# Reshaping a minibinder against yeast SLX4

A phenylalanine sits in a loop of Saccharomyces cerevisiae SLX4 isoform 1, just past a helix ending in tyrosine and threonine, with acidic residues on either side. This is the site for a 65-residue, three-helix minibinder. All structures and binding changes here come from computation, not experiment.

Target: MGSSHHHHHHSQSAASSIASPEKFCEIMMSQSMKELRQSLKTVGLKPMRTKVEIIQSLQTASQILSTANPDNKGEHGGVANFSKIEIFDHLTELIEAFPDFLERIYTFEPIPLNELIEKLFSAEPFVSQIDEMTIREWADVQGICLRNDKK

Starting binder: QEERERRRKLREKLYEEYKRRKAEYEGDGDDPEETREKLLEFMAELYERNGFPPLRSFEEFLLAA

This is the structural model for those sequences.
């Protein structure tokens, strides 16, 4: 059977983007803290105190978002292999699992931001690492009416 | 920012319209599920009338639930 002869080529398989967490870490560790913080901001994640935390946050996000056609095949000089668009798509997928909440959204009922975040978090704990402004931006794109607090 | 504010005000107006229609359907004495379906059909009409994205996944969600 023909599986034994496929370790012979290191050609241009995309090992660096998918099956090479070593290379991802190597590239990210070579970045300055300023560059890593900018990467977090660009993709819409919360700032983190240490380089290790930033890299872990980016890796975790990449793993969670990797399913739907990730556009991570391009090499990047410190930009994660996903974008804010993938985060938006994931948030939409998460909220679609909650029928009562969807009804409020589709009827334009104003929703307290904290309630929305708590609902998303209940489905995906990583939501705690998504910057609040990113969630607000996603809500605006989706037509979700937000209010500041319950009253 | 002007466009965002306009969209926000439009959505507020549509929420008020939804509430009025909801009260009307609830006053008709329909059972809660029938009232809910009528309201969601009304919202789909509002979306189309106002040029919002189609409610395709909204409809799929309702049928699945």
């Amino acid at each position: 059977m023909g599986s034994s002869h496929h370790h012979h080529h290191h050609s241009q398989s995309a090992a660096s983007s998918i099956a090479s967490p070593e290379k991802f870490c190597e590239i990210m560790m070579s970045q300055s803290m300023k560059e890593l913080r900018q990467s977090l901001k660009t993709v819409g994640l919360k700032p983190m105190r240490t380089k290790v935390e930033i890299i872990q946050s980016l890796q975790t996000a990449s793993q969670i978002l990797s399913t739907a056609n990730p556009d991570n095949k391009g090499e990047h000089g410190g930009v994660a292999n996903f974008s804010k668009i993938e985060i938006f798509d994931h948030l939409t997928e998460l909220i679609e699992a909650f029928p009562d909440f969807l009804e409020r959204i589709y009827t334009f009922e104003p929703i307290p931001l904290n309630e929305l975040i708590e609902k998303l978090f209940s489905a995906e704990p990583f939501v705690s690492q998504i910057d609040e402004m990113t969630i607000r931006e996603w809500a605006d794109v989706q037509g979700i009416c937000l209010r500041n607090d319950k009253k | 920012q002007e466009e965002r504010e306009r969209r926000r005000k439009l959505r507020e107006k549509l929420y008020e319209e939804y509430k009025r229609r909801k009260a009307e359907y609830e006053g008709d004495g329909d059972d809660p599920e029938e009232t809910r379906e009528k309201l969601l059909e009304f919202m789909a009409e509002l979306y189309e009338r106002n040029g919002f994205p189609p409610l395709r996944s909204f409809e799929e969600f309702l049928l699945a639930a």

That phenylalanine is the target's F108, initially surrounded by binder R11, L14, Y15, M43, Y47 and F52. Each round applies swaps to the best design so far and is compared with it.

## Round 1: R36L/M43K

In helix 2, binder R36 forms a salt bridge with target E103, and M43 packs against target T107 and F108. The interface after R36L/M43K is predicted to be far less stable, and the swaps are dropped. No reliable pose emerges. Losing the bridge or putting charge beside F108 could each be responsible.

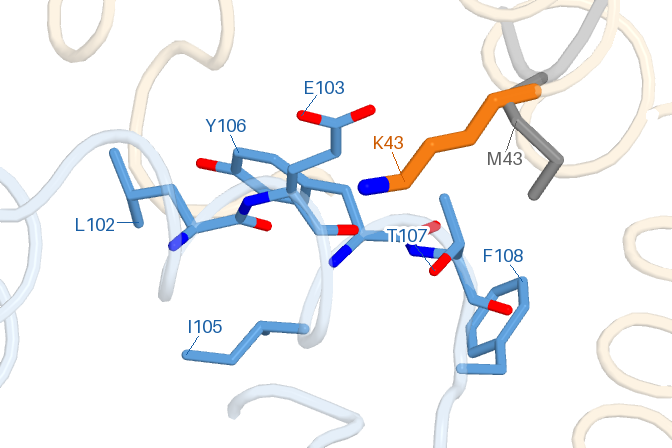
M43K overlaid on the earlier pose near target Y106, T107 and F108, with the old side chain gray, the new orange and the target blue. The close-ups each come from a single predicted structure, whose polar contacts are dashed; the text counts only contacts that most of the models share.

## Round 2: R8N/T35I/L55M

Binder R8 in helix 1 grazes target L146, T35 in helix 2 has no lasting contact, and loop residue L55 rests on target Y106. This variant shows a large predicted affinity gain and becomes the best design so far. N8 packs against target C145 and L146 and hydrogen-bonds to the L146 backbone, M55 stays on Y106, and I35 makes no contact. The amide's pairing with the backbone is a likely contributor, though no swap is isolated.

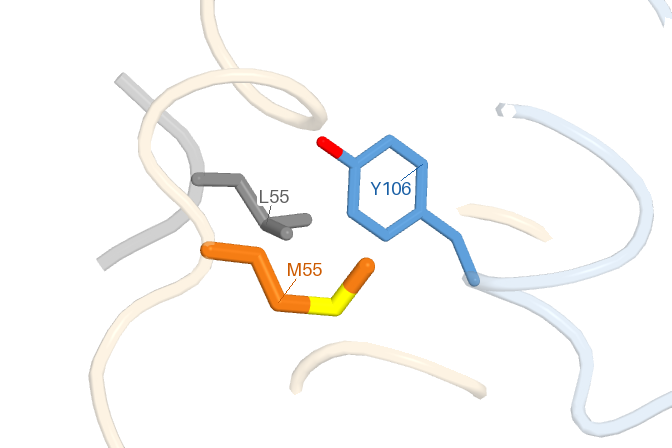
L55M beside target Y106.

## Round 3: E3T/R4P

Binder E3 has no lasting contact, while R4 in helix 1 lies against target E137 and D140. E3T/R4P boosts predicted affinity and is carried forward. P4 only brushes D140, but binder R11 gains a hydrogen bond to the target's I144 backbone, and L40 reaches Y106. Proline often suits the start of a helix and may help position this one.

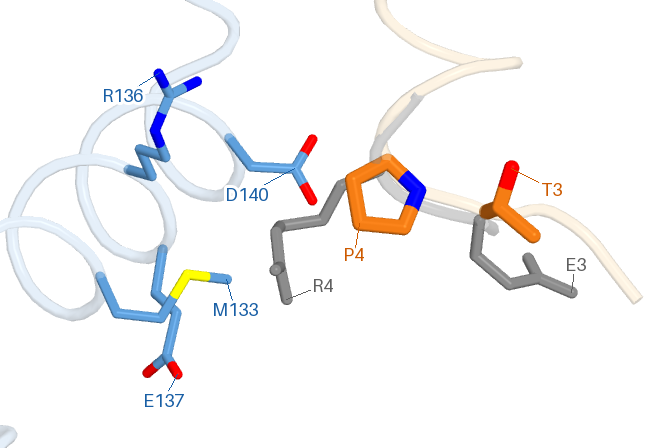
R4P and E3T near target E137 and D140.

## Round 4: D28E/M43A

Binder D28 in helix 1 is off the interface, while M43 now spans target Y106, T107 and F108. D28E/M43A is a predicted loss for binding and is discarded. A43 only skims Y106, binder L40 leaves that residue, and Y47 loses its hydrogen bond to the Y106 backbone. In this setting, the smaller side chain may loosen neighboring contacts.

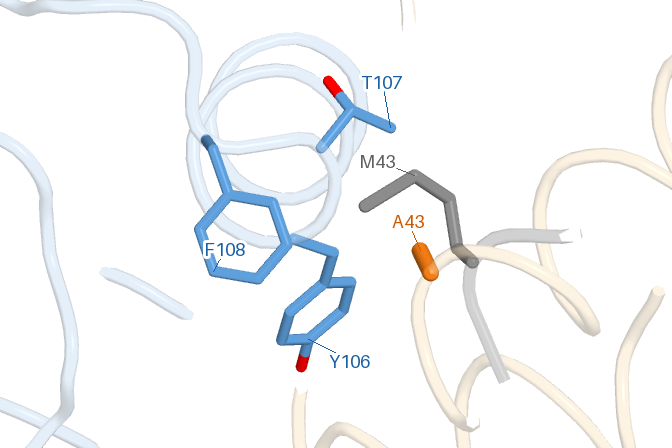
M43A beside target Y106, T107 and F108.

## Round 5: E12Q/Y18H/A44V

In helix 1, binder E12 brushes target C145 and Y18 packs on T107; A44 in helix 2 grazes Y106. The modelled interface is less stable after these swaps, so none is kept. Q12 packs on C145 and H18 keeps T107, but binder L40, M43 and V44 are off Y106. Branched valine may disturb helix 2.

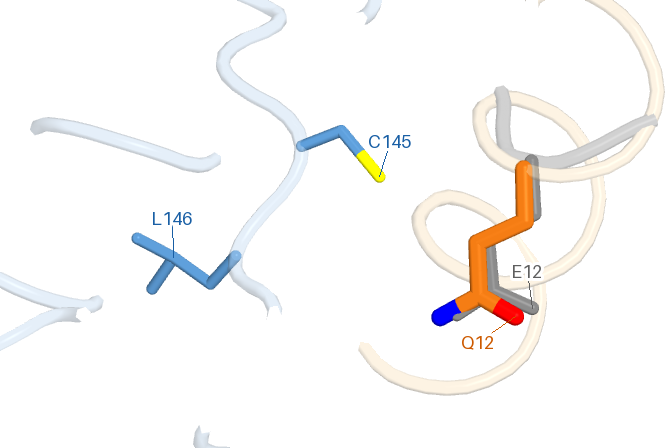
E12Q near target C145 and L146.

## Round 6: N8Q/M55P/F61A

Binder N8 holds target C145 and L146, M55 currently has no lasting contact, and F61 in helix 3 rests on target L102. Predicted affinity is about level, and the best design so far stands. Q8 keeps the backbone hydrogen bond, suggesting either amide serves. A61 nearly loses L102, perhaps offset by P55 meeting Y106 and binder S57 bonding to target E96.

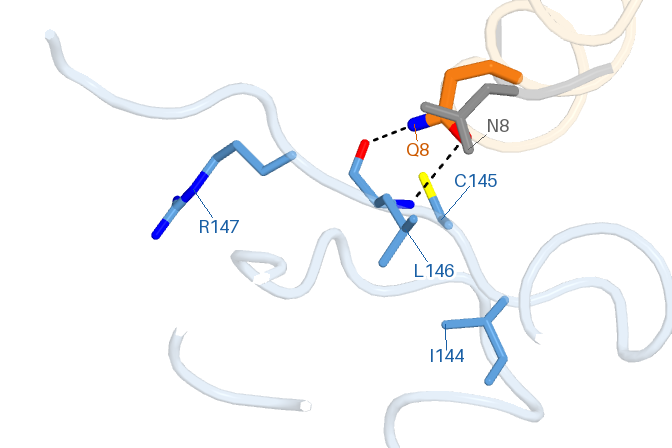
N8Q beside target C145 and L146.

## Round 7: R49K/S57G

Neither binder R49 in helix 2 nor loop residue S57 steadily touches the target. R49K/S57G is predicted to spare affinity and is not adopted. K49 preserves the charge and G57 merely brushes target E96, so the interface has little reason to change.

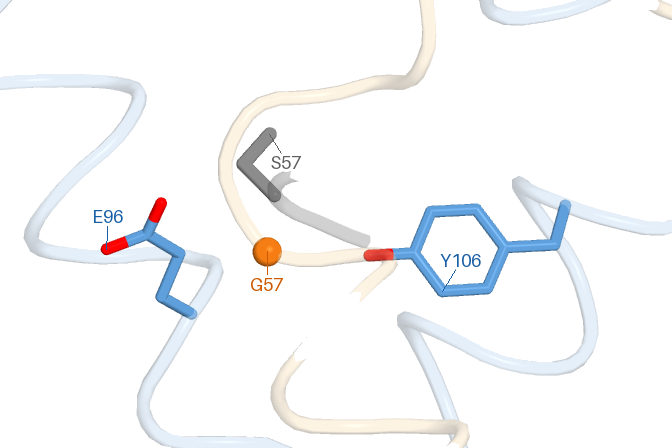
S57G near target E96 and Y106.

## Round 8: E12R/F61L/L62I

Binder E12 grazes target C145, F61 packs on L102, and L62 in helix 3 has no lasting contact. The trio is computed to be binding-neutral and is left behind. L61 still covers L102, as a hydrophobic substitute might. R12 bonds to the L146 backbone while binder R11 loses its bond to I144, possibly an even trade.

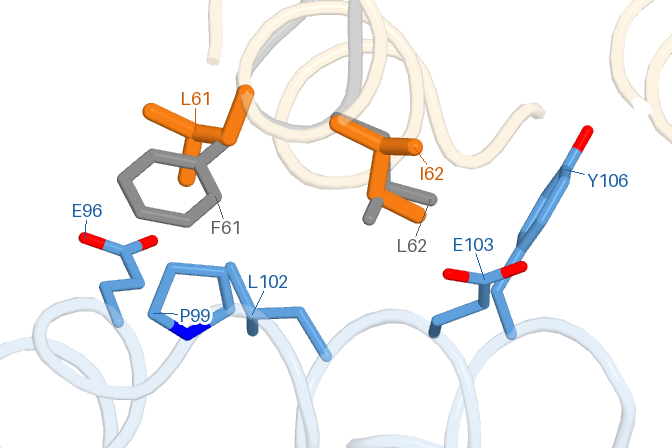
F61L and L62I near target P99, L102 and Y106.

## Round 9: R7Y/R36Y/Y47W

Binder R7 in helix 1 and R36 form salt bridges with target D140 and E103, respectively. Y47 in helix 2 packs on Y106 and F108 and bonds to the Y106 backbone. The interface is predicted to be much less stable, and the variant is rejected. It has no dependable pose. Both bridging charges and the tyrosine hydroxyl go together, so blame cannot be divided.

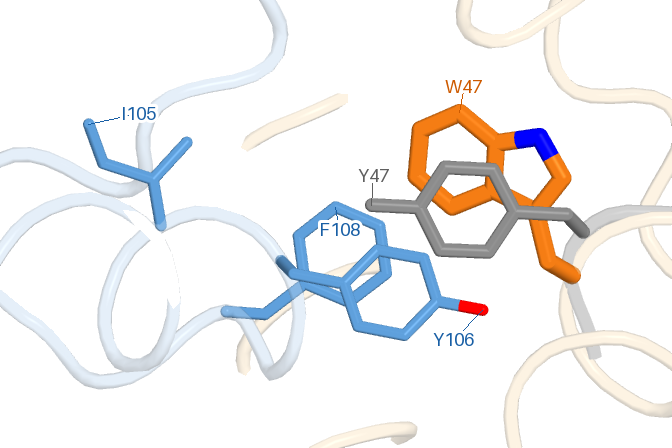
Y47W overlaid on the earlier pose near target I105, Y106 and F108.

## Round 10: R7H/L62V

Binder R7 pairs with target D140, while L62 makes no lasting contact. The variant gives roughly equal predicted affinity and is not retained. H7 packs against and hydrogen-bonds to D140, and V62 reaches Y106. A polar partner for D140 may suffice here without a salt bridge.

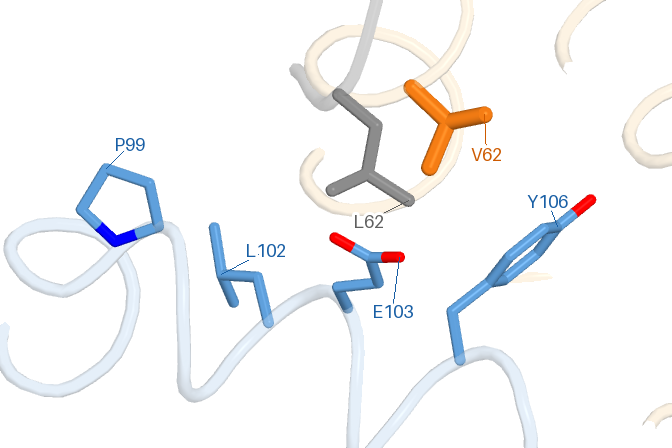
L62V near target L102 and Y106.

## Round 11: R20A/M43A

Binder R20 in helix 1 is off the interface, and M43 covers target Y106, T107 and F108. R20A/M43A compromises predicted affinity and is dropped. A43 holds only T107. As in round 4, binder L40 leaves Y106 and Y47 loses its backbone hydrogen bond, which may account for the cost.

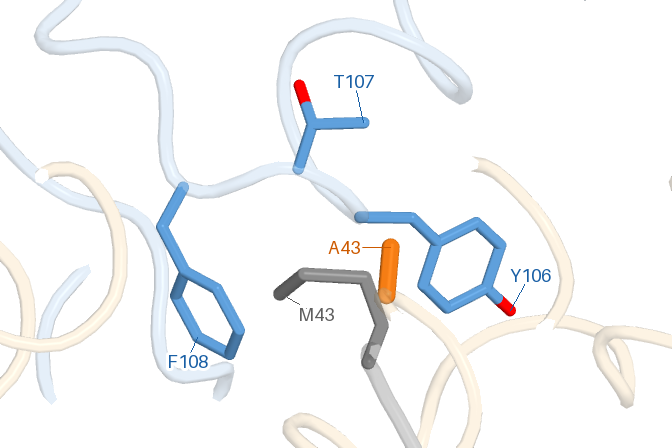
M43A beside target Y106, T107 and F108.

## Round 12: E33A/S57G

Binder E33 in helix 2 and S57 both lack lasting contacts. The pair is expected to be binding-neutral, and the best design so far is unchanged. G57 again brushes target E96, which binder F58 now packs against. These peripheral adjustments seem to matter little.

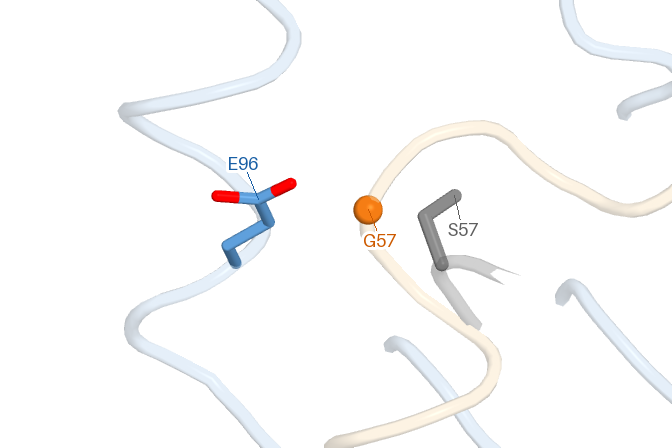
S57G near target E96.

## Round 13: Y15L/L62V

Binder Y15 in helix 1 lies across target F108, E109 and P110; L62 has no lasting contact. The modelled interface is far less stable, so both swaps are discarded. No trustworthy pose results. Since L62V was tolerated in round 10, Y15L is the likelier cause: leucine lacks the broad ring that covers this loop.

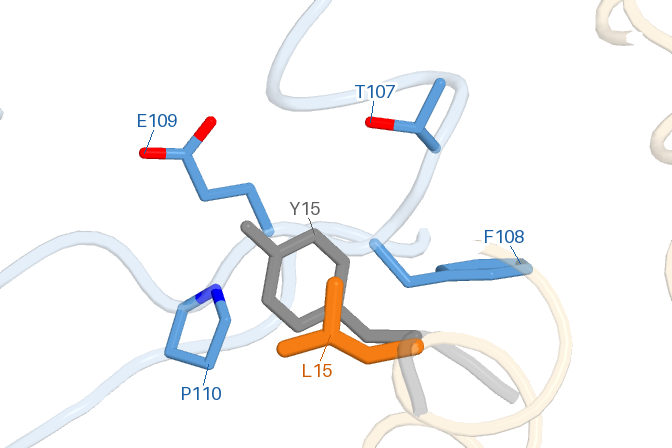
Y15L overlaid on the earlier pose near target F108, E109 and P110.

## Round 14: E34R/M43A/S57G

Binder E34 in helix 2 and S57 make no lasting contacts, while M43 spans target Y106, T107 and F108. This variant brings a predicted affinity gain and becomes the best design so far. A43 touches those residues only lightly, but binder L46 reaches F108, R36 and L40 pack on E103, and Y47 keeps its hydrogen bond. Binder R11 gives up F108 and I144.

M43A accompanied predicted losses twice before, so its effect appears to depend on context. Helix 2 may settle differently here, though the contacts do not show why: R34 never steadily touches the target.

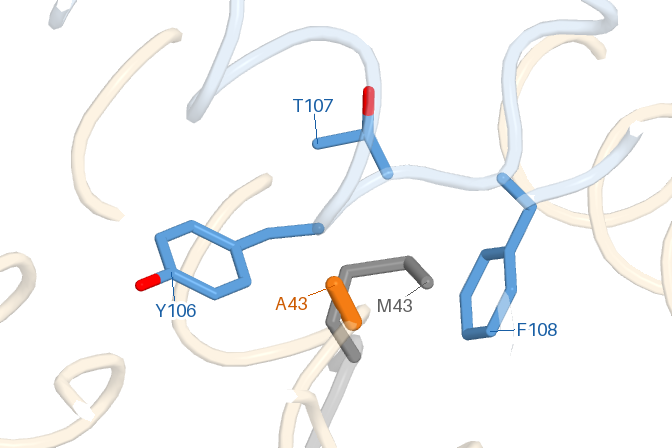
M43A beside target Y106, T107 and F108.

## Round 15: R11Y/R56Y/F58M

Binder R11 forms a salt bridge and a backbone hydrogen bond with target D140. Loop residue R56 packs on T92 and bridges to E96. R56 and helix 3's F58 both make backbone hydrogen bonds with Y106, which F58 also packs against. The swaps sharply compromise predicted affinity and are rejected. Y11 packs on F108 and G143, but both salt bridges vanish, as do hydrogen bonds from binder positions 8, 47 and 58. Neutral rings probably serve these acidic patches poorly.

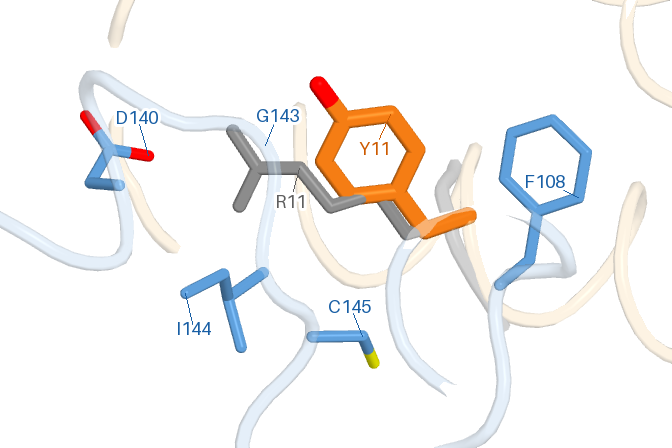
R11Y near target F108, D140 and G143.

## Round 16: N8T/L40Q/Y47V

Binder N8 bonds to the target's L146 backbone, L40 in helix 2 packs on E103, and Y47 engages Y106 and F108. N8T/L40Q/Y47V is a large predicted loss for binding and is not kept. The pose is too uncertain to read. Threonine may be too short to reach the backbone, and valine has neither ring nor hydroxyl.

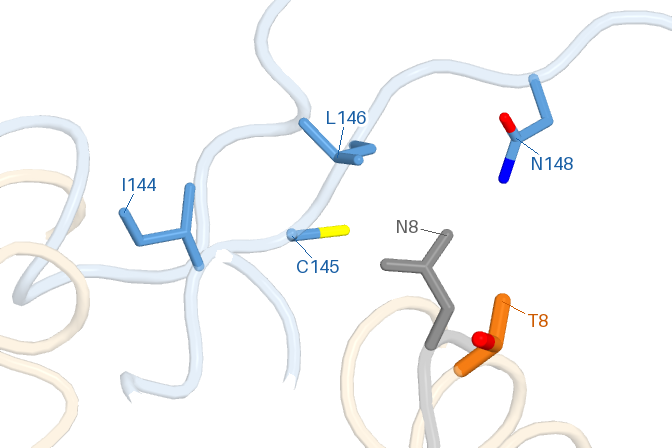
N8T overlaid on the earlier pose near target C145 and L146.

## Round 17: R36H/Y47A/F58R

Binder R36 bridges to target E103, Y47 and F58 both pack on and bond to Y106, and Y47 also meets F108. The interface is predicted to be less stable, and the swaps are dropped. H36 still hydrogen-bonds to E103, but A47 only grazes F108, and R58 packs on Y106 without the bond. Thinner aromatic packing plausibly contributes.

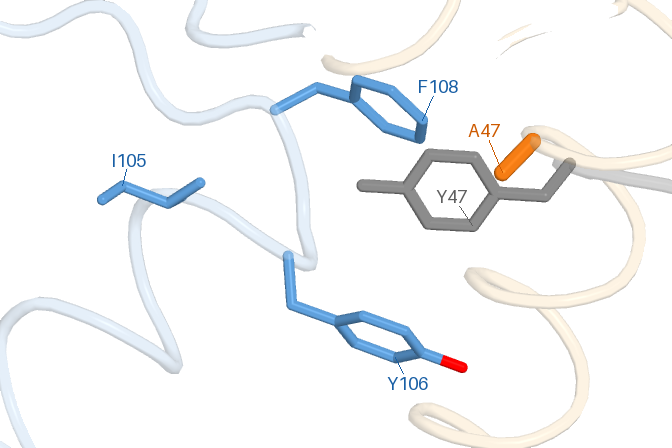
Y47A near target I105, Y106 and F108.

## Round 18: L14V/A43Q/F61V

Binder L14 in helix 1 packs on target F108, A43 skims Y106 through F108, and F61 now covers P99, L102, E103 and Y106. Predicted affinity falls, and the variant is set aside. V14 keeps F108 and Q43 bonds to the Y106 and T107 backbones, but V61 retains only L102. Helix 2 loses its packing on E103 and its L46 contact with F108, which may outweigh the new bonds.

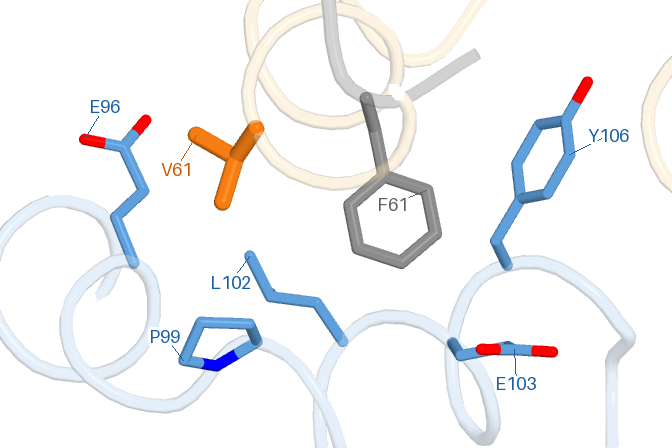
F61V near target P99, L102, E103 and Y106.

## Round 19: Y47D/R56H

Binder Y47 engages target Y106 and F108, while R56 contacts T92, E96 and Y106. Y47D/R56H severely compromises predicted affinity and is discarded. D47 touches F108 but loses Y106, and H56 has no lasting contact. A carboxylate likely suits this aromatic patch badly, and histidine lacks arginine's reach toward E96.

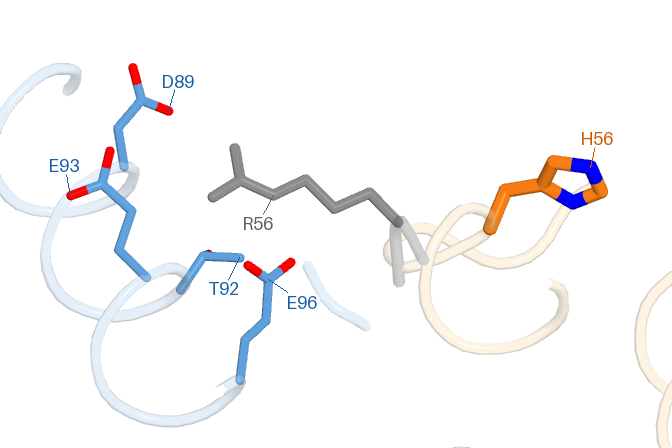
R56H near target T92 and E96.

## What this target wants

The best design overall comes from round 14 and carries E3T/R4P/R8N/E34R/T35I/M43A/L55M/S57G. It is predicted to bind far better than the start, with a confidently modelled interface.

Final binder: QETPERRNKLREKLYEEYKRRKAEYEGDGDDPERIREKLLEFAAELYERNGFPPMRGFEEFLLAA

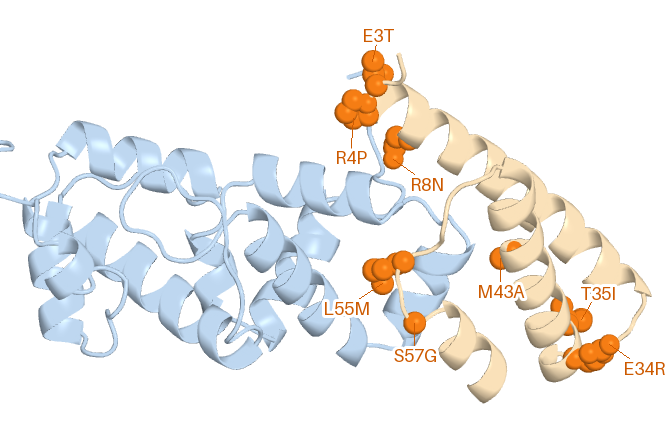
The final complex, with the target pale blue, the binder pale orange and changed side chains as orange spheres.

The predictions favor hydrophobic cover for target Y106 through P110, supplied by binder L14, Y15, Y18, L46, Y47, F52, M55 and F58. Tyrosine looks especially valuable at 15, for its ring, and at 47, where it also bonds to the Y106 backbone. Binder F61 covers target L102, although smaller residues were tolerated there in an earlier background.

Around this core, they favor binder arginines at 11, 36 and 56, facing target D140, E103 and E96. Position 7 accepts arginine or histidine against D140, and position 8 an amide that reaches the L146 backbone. Alanine at 43 is favored only alongside E34R/S57G.

The predictions argue against shrinking or charging the central tyrosines, or removing several salt bridges together. Since every round combines swaps, these preferences for individual positions remain inferences.